# Stepwise redesign of a nanobody against a DUF1878 domain-containing protein

## The starting design

The target is a DUF1878 domain-containing protein from Peptostreptococcaceae; the sequence used may be one domain of it. The binder is a nanobody, a single antibody domain that usually reaches its target through three loops, CDR1, CDR2 and CDR3. Residues are numbered sequentially along each chain, not by an antibody scheme.

Target sequence: MCGIDIDIMRKFDFIEFRQDLLFRNTGLDRVLFEYEITRKQYEDLKDLMNNYEVLISKNEEVNHNQFEQDIYNIVIQQSGNTYFVESLVLEFYKQEMYKEVFTSLYAHMDKRKFRSSNFNK

Starting binder sequence: QVQLQESGGGLVQAGGSLRLSCAASGRLSSSYVMGWFRQAPGTEREFVAAISGRRGSTYYADSVKGRFTISIDKAKNTVYLQMNSLKPEDTAVYYCAALDVSDYTDDEIYWGQGTQVTVSS

Co-folded model of the target and the binder:
């Protein structure tokens, strides 16, 4: 529907976002960069994580498979990529963000996470 | 809902200058891109210039580079287009556009009503 010139503004924002990710270069930024996440997708992912955190805080049942499908609906280019989702949730957790999502839905990864990043030993 | 109001168009002799303004009313997120497009009769709308509201980075169409300057006053959510060394080929309706990154999942680019720029020989 829209012309090529309208898309240039979206491309400009995407390039600027990727430059920010490269400059900051945190573990989370590297996941966002590697999987080609747009700024809008990142905002939507944060909203999704907030929603799940609220559900968990109210002791409502959350479903691992549904959570992953919700992620894929935001980041369609990574649909079915379980490694992407695991990397994303782990990097959020390392940043002290959305920790209850990790502990409720991804606790099975605890050995893998701490084995690779344990600095206290 | 964002509304865009352009001003500063008019009639000017070739070689002259004009300054266009575009004020955004309503709420934009902290991340947005604003820009200028133009359309002459019988042609498609074409990109002129864009600026990041977050970083102030600029991008120009080749046809205006060196002659036009885009700038922004973030406190006023107002973008400007300084047009120098105007040519008859610059004659067009100039449109302000805004892409609010938080809202662009539905291809939402907000458009102003346009302002006529006429460059006489």
């Amino acid at each position: 529907m829209c012309g090529i010139d309208i898309d240039i503004m979206r491309k400009f924002d995407f390039i600027e976002f990727r430059q920010d990710l490269l400059f900051r270069n945190t573990g989370l930024d590297r996941v966002l960069f590697e999987y080609e996440i747009t700024r809008k997708q990142y905002e939507d992912l944060k909203d999704l994580m907030n929603n799940y955190e609220v559900l968990i805080s109210k002791n409502e049942e959350v479903n691992h498979n549904q959570f992953e499908q919700d992620i894929y609906n935001i980041v369609i280019q990574q649909s079915g990529n379980t490694y992407f989702v695991e990397s994303l949730v782990l990097e959020f957790y390392k940043q002290e963000m959305y920790k209850e999502v990790f502990t409720s839905l991804y606790a099975h990864m605890d050995k893998r996470k701490f084995r690779s990043s344990n600095f206290n030993k | 809902q964002v509304q865009l109001q352009e001003s500063g168009g008019g009639l000017v002799q070739a070689g002259g200058s004009l300054r266009l303004s575009c004020a955004a009313s309503g709420r934009l997120s902290s991340s947005y891109v604003m820009g200028w497009f133009r359309q002459a009769p019988g042609t498609e709308r074409e990109f002129v210039a864009a600026i990041s509201g977050r970083r102030g980075s600029t991008y120009y169409a080749d046809s205006v580079k060196g002659r036009f300057t885009i700038s922004i006053d973030k406190a006023k959510n107002t973008v400007y287009l300084q047009m120098n060394s105007l040519k008859p080929e610059d004659t067009a309706v100039y449109y302000c556009a805004a892409l609010d990154v938080s809202d662009y999942t539905d291809d939402e680019i907000y458009w102003g009503q346009g302002t006529q720029v006429t460059v006489s020989s």

Nothing here has been measured: the structures are modelled, and each outcome reflects how a structure prediction model scores the variant's interface. The starting design has no pose that the model trusts, so none of its residues can yet be assigned a contact. Each step below changes the best design so far, called the baseline.

## Step 1: T105Q

This step changes T105, in CDR3 of the binder, to glutamine. By the score, the variant is level with the baseline, which stays as it was. Neither version has a trusted pose, so the contacts cannot explain the result. Both side chains are polar and uncharged, and the longer one brings no predicted benefit.

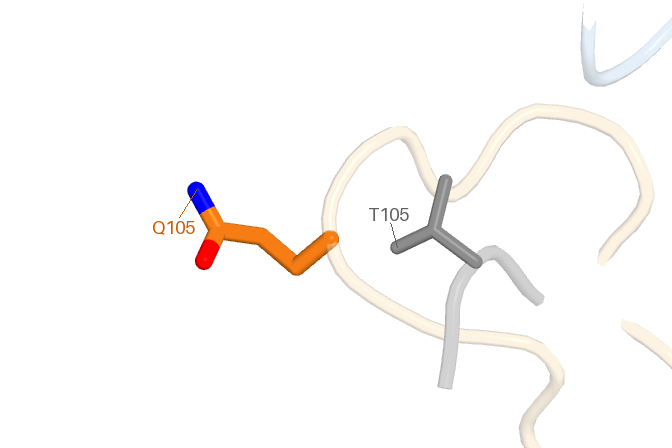
Close-up of T105Q, with the old side chain in gray and the new one in orange; target residues are blue in these close-ups, but none is close enough to be drawn here. Here and below, any dashes link polar atoms that lie close in one sampled model; the text follows the consensus of the predictions, so the two can differ.

## Step 2: S102Q

Here S102, also in the binder's CDR3, becomes glutamine. The model sees no real difference in binding, and the baseline is kept. Again there is no trusted pose before or after, so the role of position 102 remains open.

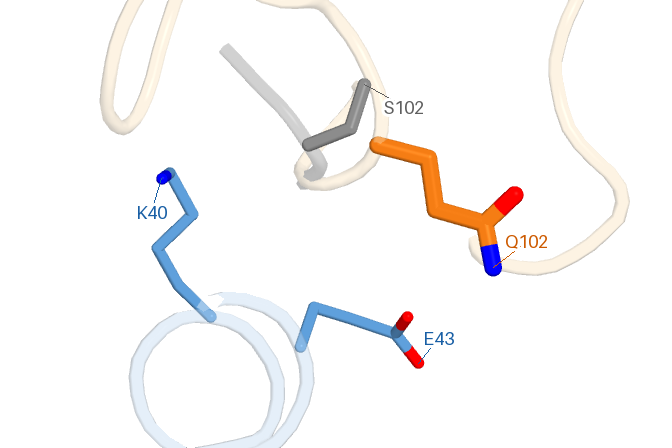
Close-up of S102Q, with target residues K40 and E43.

## Step 3: Y59W

The change is at Y59, at the end of the binder's CDR2, which becomes tryptophan. The variant is superior by the score and becomes the new baseline. The old tyrosine had no contact that could be trusted, whereas W59 now packs against F12, in a helical part of the target. A large aromatic side chain plausibly suits an aromatic partner like this one.

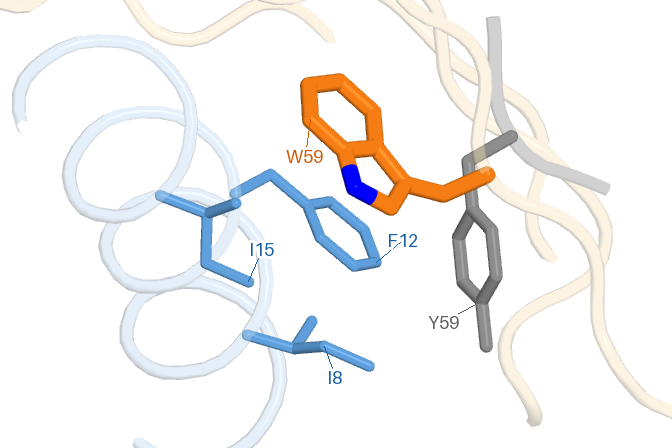
Close-up of Y59W, with target residues I8, F12 and I15.

## Step 4: Y104D

In CDR3, the binder's Y104 is replaced by aspartate. Predicted binding is essentially unchanged, so the baseline stays. Y104 packs against the target's D44. D104 instead forms a salt bridge with the target's K40, but its negative charge also sits near D44, and the binder's R54 loses its salt bridge with the target's D20. The gain and the costs may roughly cancel.

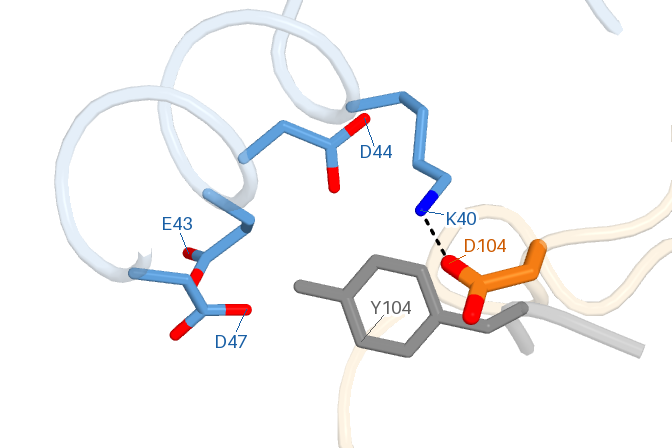
Close-up of Y104D, with target residues K40, E43, D44 and D47.

## Step 5: S52Y and R55H

Two CDR2 changes are made together: S52 to tyrosine and R55 to histidine. The pair is predicted to impair binding, and the baseline is retained. In the baseline, S52 hydrogen-bonds to the target's E16, while R55 packs against E16 and D20 and forms a salt bridge with D20. The variant has no trusted pose, so neither set of contacts can be relied on any longer. Losing a small hydroxyl and a firm positive charge beside acidic residues could each contribute, and this step cannot separate them.

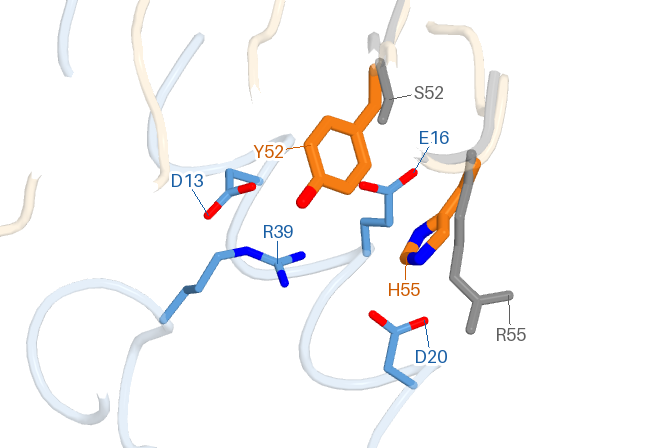
Close-up of S52Y and R55H, the variant laid onto the earlier design's pose, with target residues D13, E16, D20 and R39.

## Step 6: R54Y and D107N

R54, in CDR2, becomes tyrosine, and D107, in CDR3, becomes asparagine. The result is a tie by the score, and the baseline stands. R54 has a salt bridge with the target's D20 but also lies near two like charges, R24 and R39; Y54 makes only marginal contact with E16, D20 and R39. D107 gives up a salt bridge with the target's R10, and N107 packs against K40 instead. Elsewhere, L99 no longer packs against I6, nor I109 against D5. Relief from the repulsion around R54 may offset some of these losses.

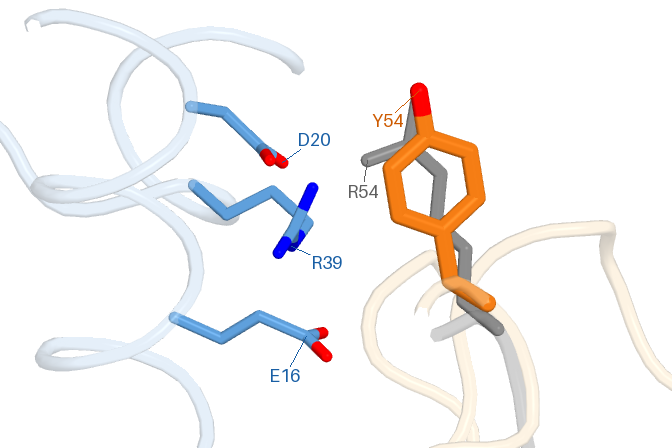
Close-up of R54Y, with target residues E16, D20 and R39.

## Step 7: A50D and L99F

A50, in CDR2, is changed to aspartate, and L99, in CDR3, to phenylalanine. The model gives a large predicted loss, and the baseline is unchanged. Beforehand, A50 packs against the target's F12, and L99 against I6, M9 and R10. Afterwards no pose is trusted. A negative charge facing an aromatic ring is a plausible cause, but the bulkier residue at 99 could also be responsible.

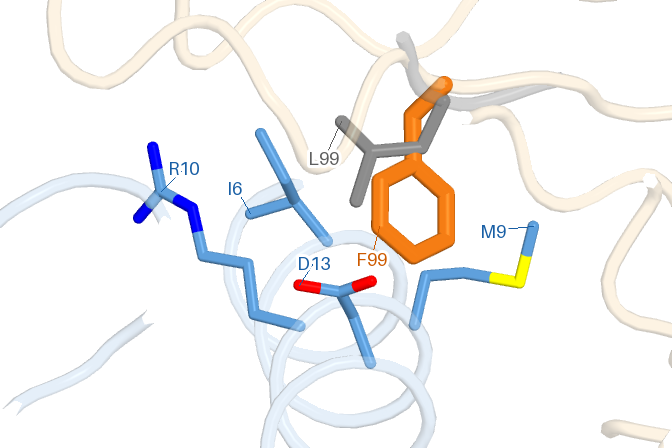
Close-up of L99F, the variant laid onto the earlier design's pose, with target residues I6, M9, R10 and D13.

## Step 8: W59Y, S102L and Y104D

Three changes come together: W59 returns to tyrosine, S102 becomes leucine, and Y104 becomes aspartate. This combination is more likely to bind, by the model, and is the new baseline. Y59 still packs against F12 and adds a hydrogen bond to that residue's backbone. S102 had no lasting contact, while L102 packs against the target's R39, K40 and E43. D104 again pairs with K40 and sits near D44, and I109 loses its packing on M9. Since Y104D alone made no difference in step 4, the gain probably depends on the other changes or on the combination.

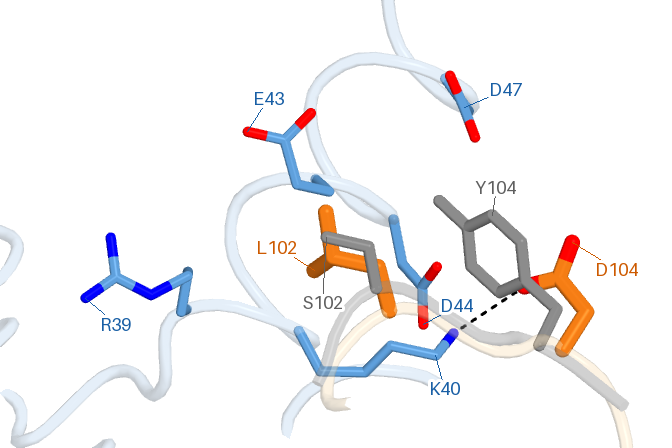
Close-up of S102L and Y104D, with target residues R39, K40, E43, D44 and D47.

## Step 9: S31D, Y59M and D107F

In this step S31, in CDR1, becomes aspartate, Y59 becomes methionine, and D107 becomes phenylalanine. The variant is inferior by the score, and the baseline is kept. M59 still packs against F12, but without a hydroxyl it cannot keep the hydrogen bond to F12's backbone, which may be part of the loss. S31 goes from a slight contact with R39 to none that lasts. F107 packs against R10, where D107 only grazed I6. S52 gains packing on F12, while L99 loses I6 and D104 loses its salt bridge with K40. No single change can be blamed.

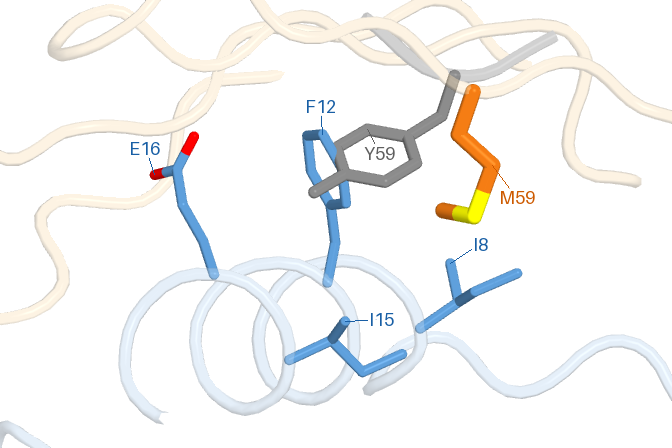
Close-up of Y59M, with target residues I8, F12, I15 and E16.

## Step 10: S52T and L99V

S52 becomes threonine and L99 becomes valine. Together they are predicted to improve binding, and they are carried forward. T52 keeps the hydrogen bond to the target's E16 and also packs against it, as the extra methyl group might allow. V99 still packs against I6 and M9 but no longer against R10. How much each change contributes is unknown.

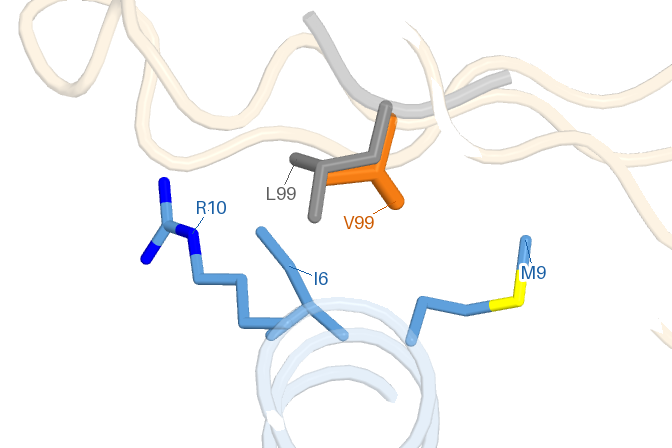
Close-up of L99V, with target residues I6, M9 and R10.

## Step 11: T105S

T105 is changed to serine. The score barely moves, and the baseline remains. Neither residue holds a lasting contact with the target, which fits the lack of effect.

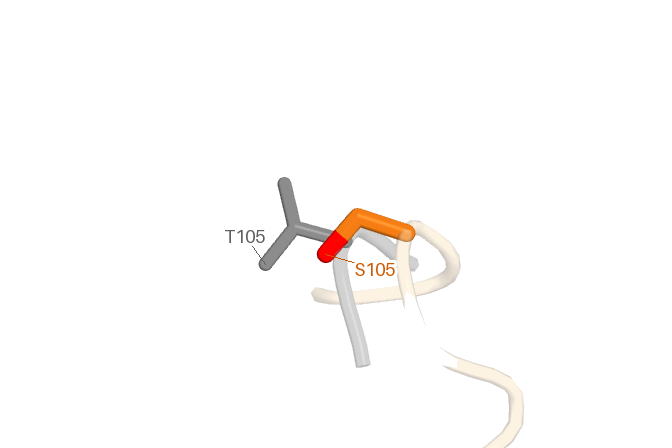
Close-up of T105S, with no target residue close enough to be drawn.

## Step 12: R55H

R55 is changed to histidine, this time alone. By the model, binding is about as likely as before, and the baseline stays. R55 packs against E16, forms salt bridges with E16 and D20, and hydrogen-bonds to Q19. H55 still packs against E16 and hydrogen-bonds to D20, so polar contact with this acidic patch survives. The same change was part of the loss in step 5, which casts more suspicion on S52Y there, although the baseline has since changed.

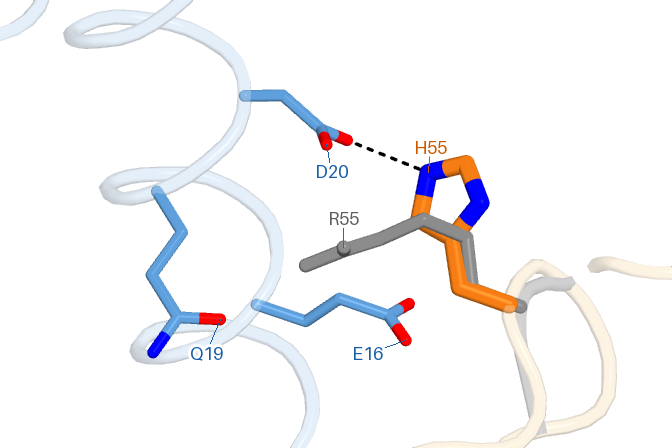
Close-up of R55H, with target residues E16, Q19 and D20.

## Step 13: Y59L and L102Y

Y59 becomes leucine and L102 becomes tyrosine. The pair is far less likely to bind, by the model, and is not adopted. L59 packs against M9 instead of F12, and the hydrogen bond to F12's backbone is gone. Y102 actually touches more of the target: R10, D13, T38 and K40, with a hydrogen bond to D13. However, the whole pose shifts, and the framework residues F37 and F47 lose their packing on D5, M9 and F12. S57 and V101 pick up new contacts that evidently do not compensate. Losing the aromatic residue at 59 may help to unseat the binder, but the two changes are not separated.

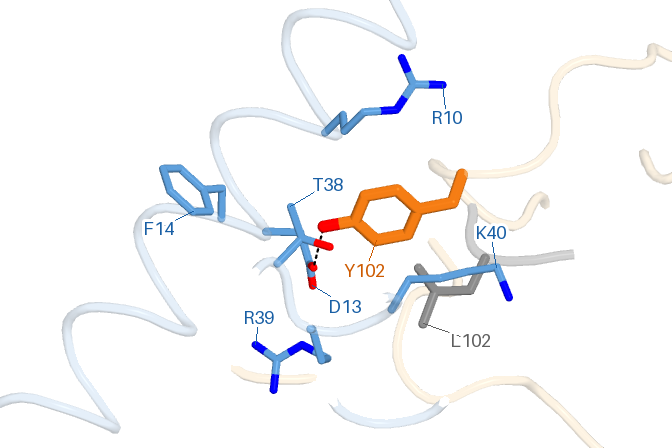
Close-up of L102Y, the old binder laid onto the new pose, with target residues R10, D13, F14, T38, R39 and K40.

## Step 14: L28I and G53A

L28, in CDR1, becomes isoleucine, and G53, in CDR2, becomes alanine. This brings a predicted gain, and the pair joins the baseline. None of the four side chains has a lasting contact with the target, so the contacts do not explain it. Alanine makes a loop less flexible than glycine does, which might help, but that is a guess.

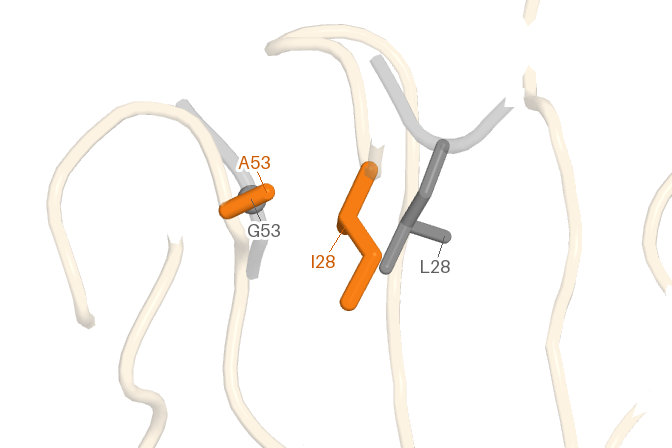
Close-up of L28I and G53A, with no target residue close enough to be drawn.

## Step 15: T52F and R54E

T52 becomes phenylalanine and R54 becomes glutamate. The variant is far inferior by the score, and the baseline is kept. F52 packs against F12 and D13, but it has no hydroxyl to hydrogen-bond to E16, a likely part of the loss. R54 packs against R39 despite the like charge, while E54 finds no lasting contact. R55 trades its salt bridge with D20 for one with D13, R45 loses its salt bridge with D5, and Y59 loses its hydrogen bond to F12's backbone.

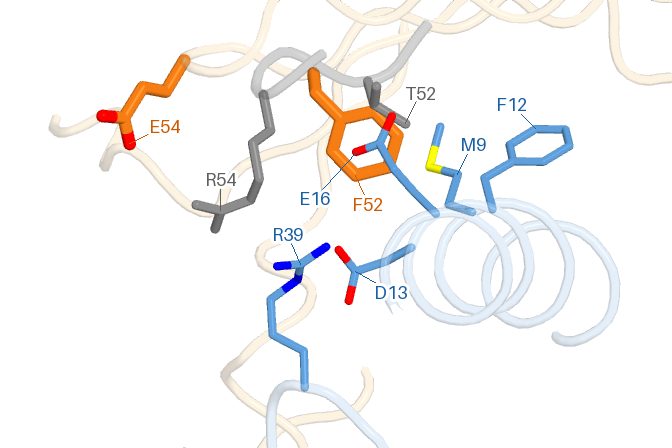
Close-up of T52F and R54E, with target residues M9, F12, D13, E16 and R39.

## Step 16: V33F and D104Q

V33, in CDR1, becomes phenylalanine, and D104 becomes glutamine. Predicted binding is strongly impaired, and the baseline stays. V33 packs against the target's M9, while D104 makes only slight contact with K40. The variant has no trusted pose. The larger ring at 33 may not fit where valine did, though D104Q is not ruled out.

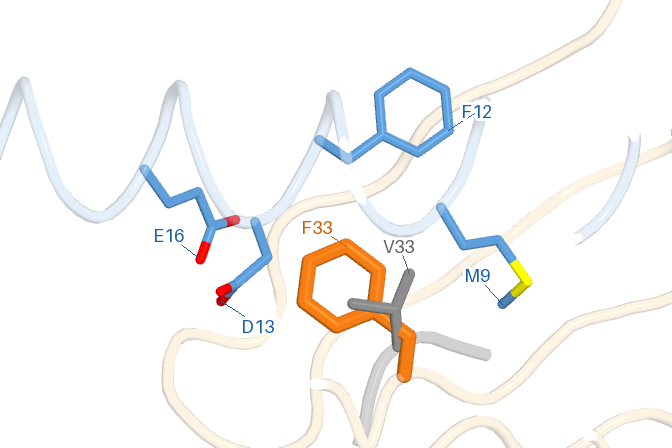
Close-up of V33F, with target residues M9, F12, D13 and E16.

## Step 17: E108G

E108, in CDR3, is changed to glycine. No meaningful change is predicted, and the baseline remains. E108 only grazes I6, so little is lost directly. Around it, R45 gives up its salt bridge with D5, and I109 and W111 their packing there, while F37 gains I6 and the backbones of D103 and T105 hydrogen-bond to R10. These shifts may balance out.

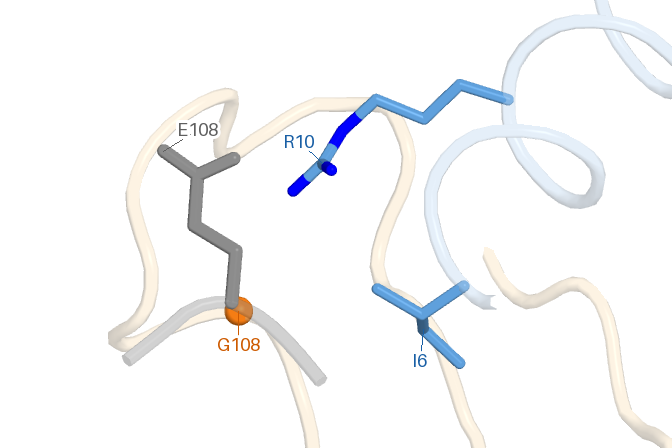
Close-up of E108G, with target residues I6 and R10.

## Step 18: S57N and L102R

S57, in CDR2, becomes asparagine, and L102 becomes arginine. A large predicted loss follows, and the baseline is unchanged. N57 keeps the hydrogen bond to E16 and adds one to Q19. L102 packs against R39 and K40, but R102 only brushes E43; a positive charge is poorly suited to those two basic residues, a plausible reason for the loss. Y59 also loses its hydrogen bond to F12's backbone.

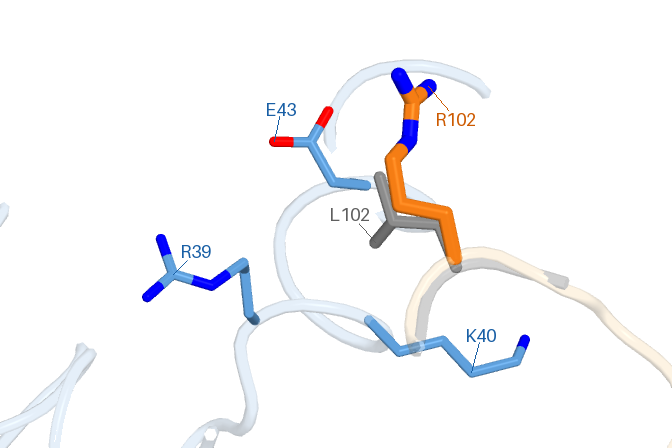
Close-up of L102R, with target residues R39, K40 and E43.

## The final design

The best design is the baseline set in step 14. It differs from the start by L28I, S52T, G53A, L99V, S102L and Y104D, and is far superior to it by the score. The model is moderately confident in its interface.

Final binder sequence: QVQLQESGGGLVQAGGSLRLSCAASGRISSSYVMGWFRQAPGTEREFVAAITARRGSTYYADSVKGRFTISIDKAKNTVYLQMNSLKPEDTAVYYCAAVDVLDDTDDEIYWGQGTQVTVSS

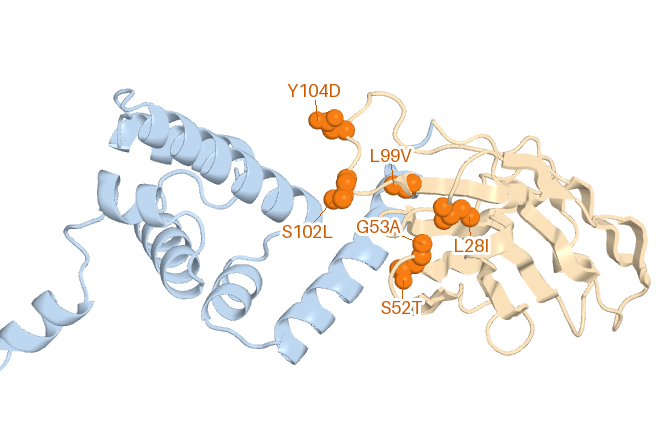
The whole final complex, with the target in pale blue, the binder in pale orange, and the side chains that differ from the start as orange spheres.

## What this target wants from a binder

The predictions favor a binder that covers the target's apolar helical surface, I6, I8, M9 and F12, while satisfying the charged residues around it. Position 59 does best with an aromatic residue: tryptophan and tyrosine both appear in improved designs, while methionine and leucine appear only in losing combinations. Small or mid-sized apolar residues suit 33, 50 and 99, facing M9, F12 and I6. Phenylalanine at 33 or 99 and aspartate at 50 are best avoided, though each was tried only alongside another change. From the framework, F37 and F47 add apolar packing.

At 52, a small hydroxyl residue that can hydrogen-bond to E16 is favored over a bulky aromatic one. Position 55 should keep polar contact with E16 and D20, through arginine or histidine, and R45 can pair with D5. Position 54 tolerates tyrosine, but glutamate there came with a large loss. At 102, leucine packing against R39 and K40 looks best; arginine and tyrosine both fell in badly losing pairs, the latter despite making more contacts. Positions 105 and 108 look permissive.

More contacts do not guarantee a better prediction, and the gain from L28I and G53A shows that residues away from the interface can matter too.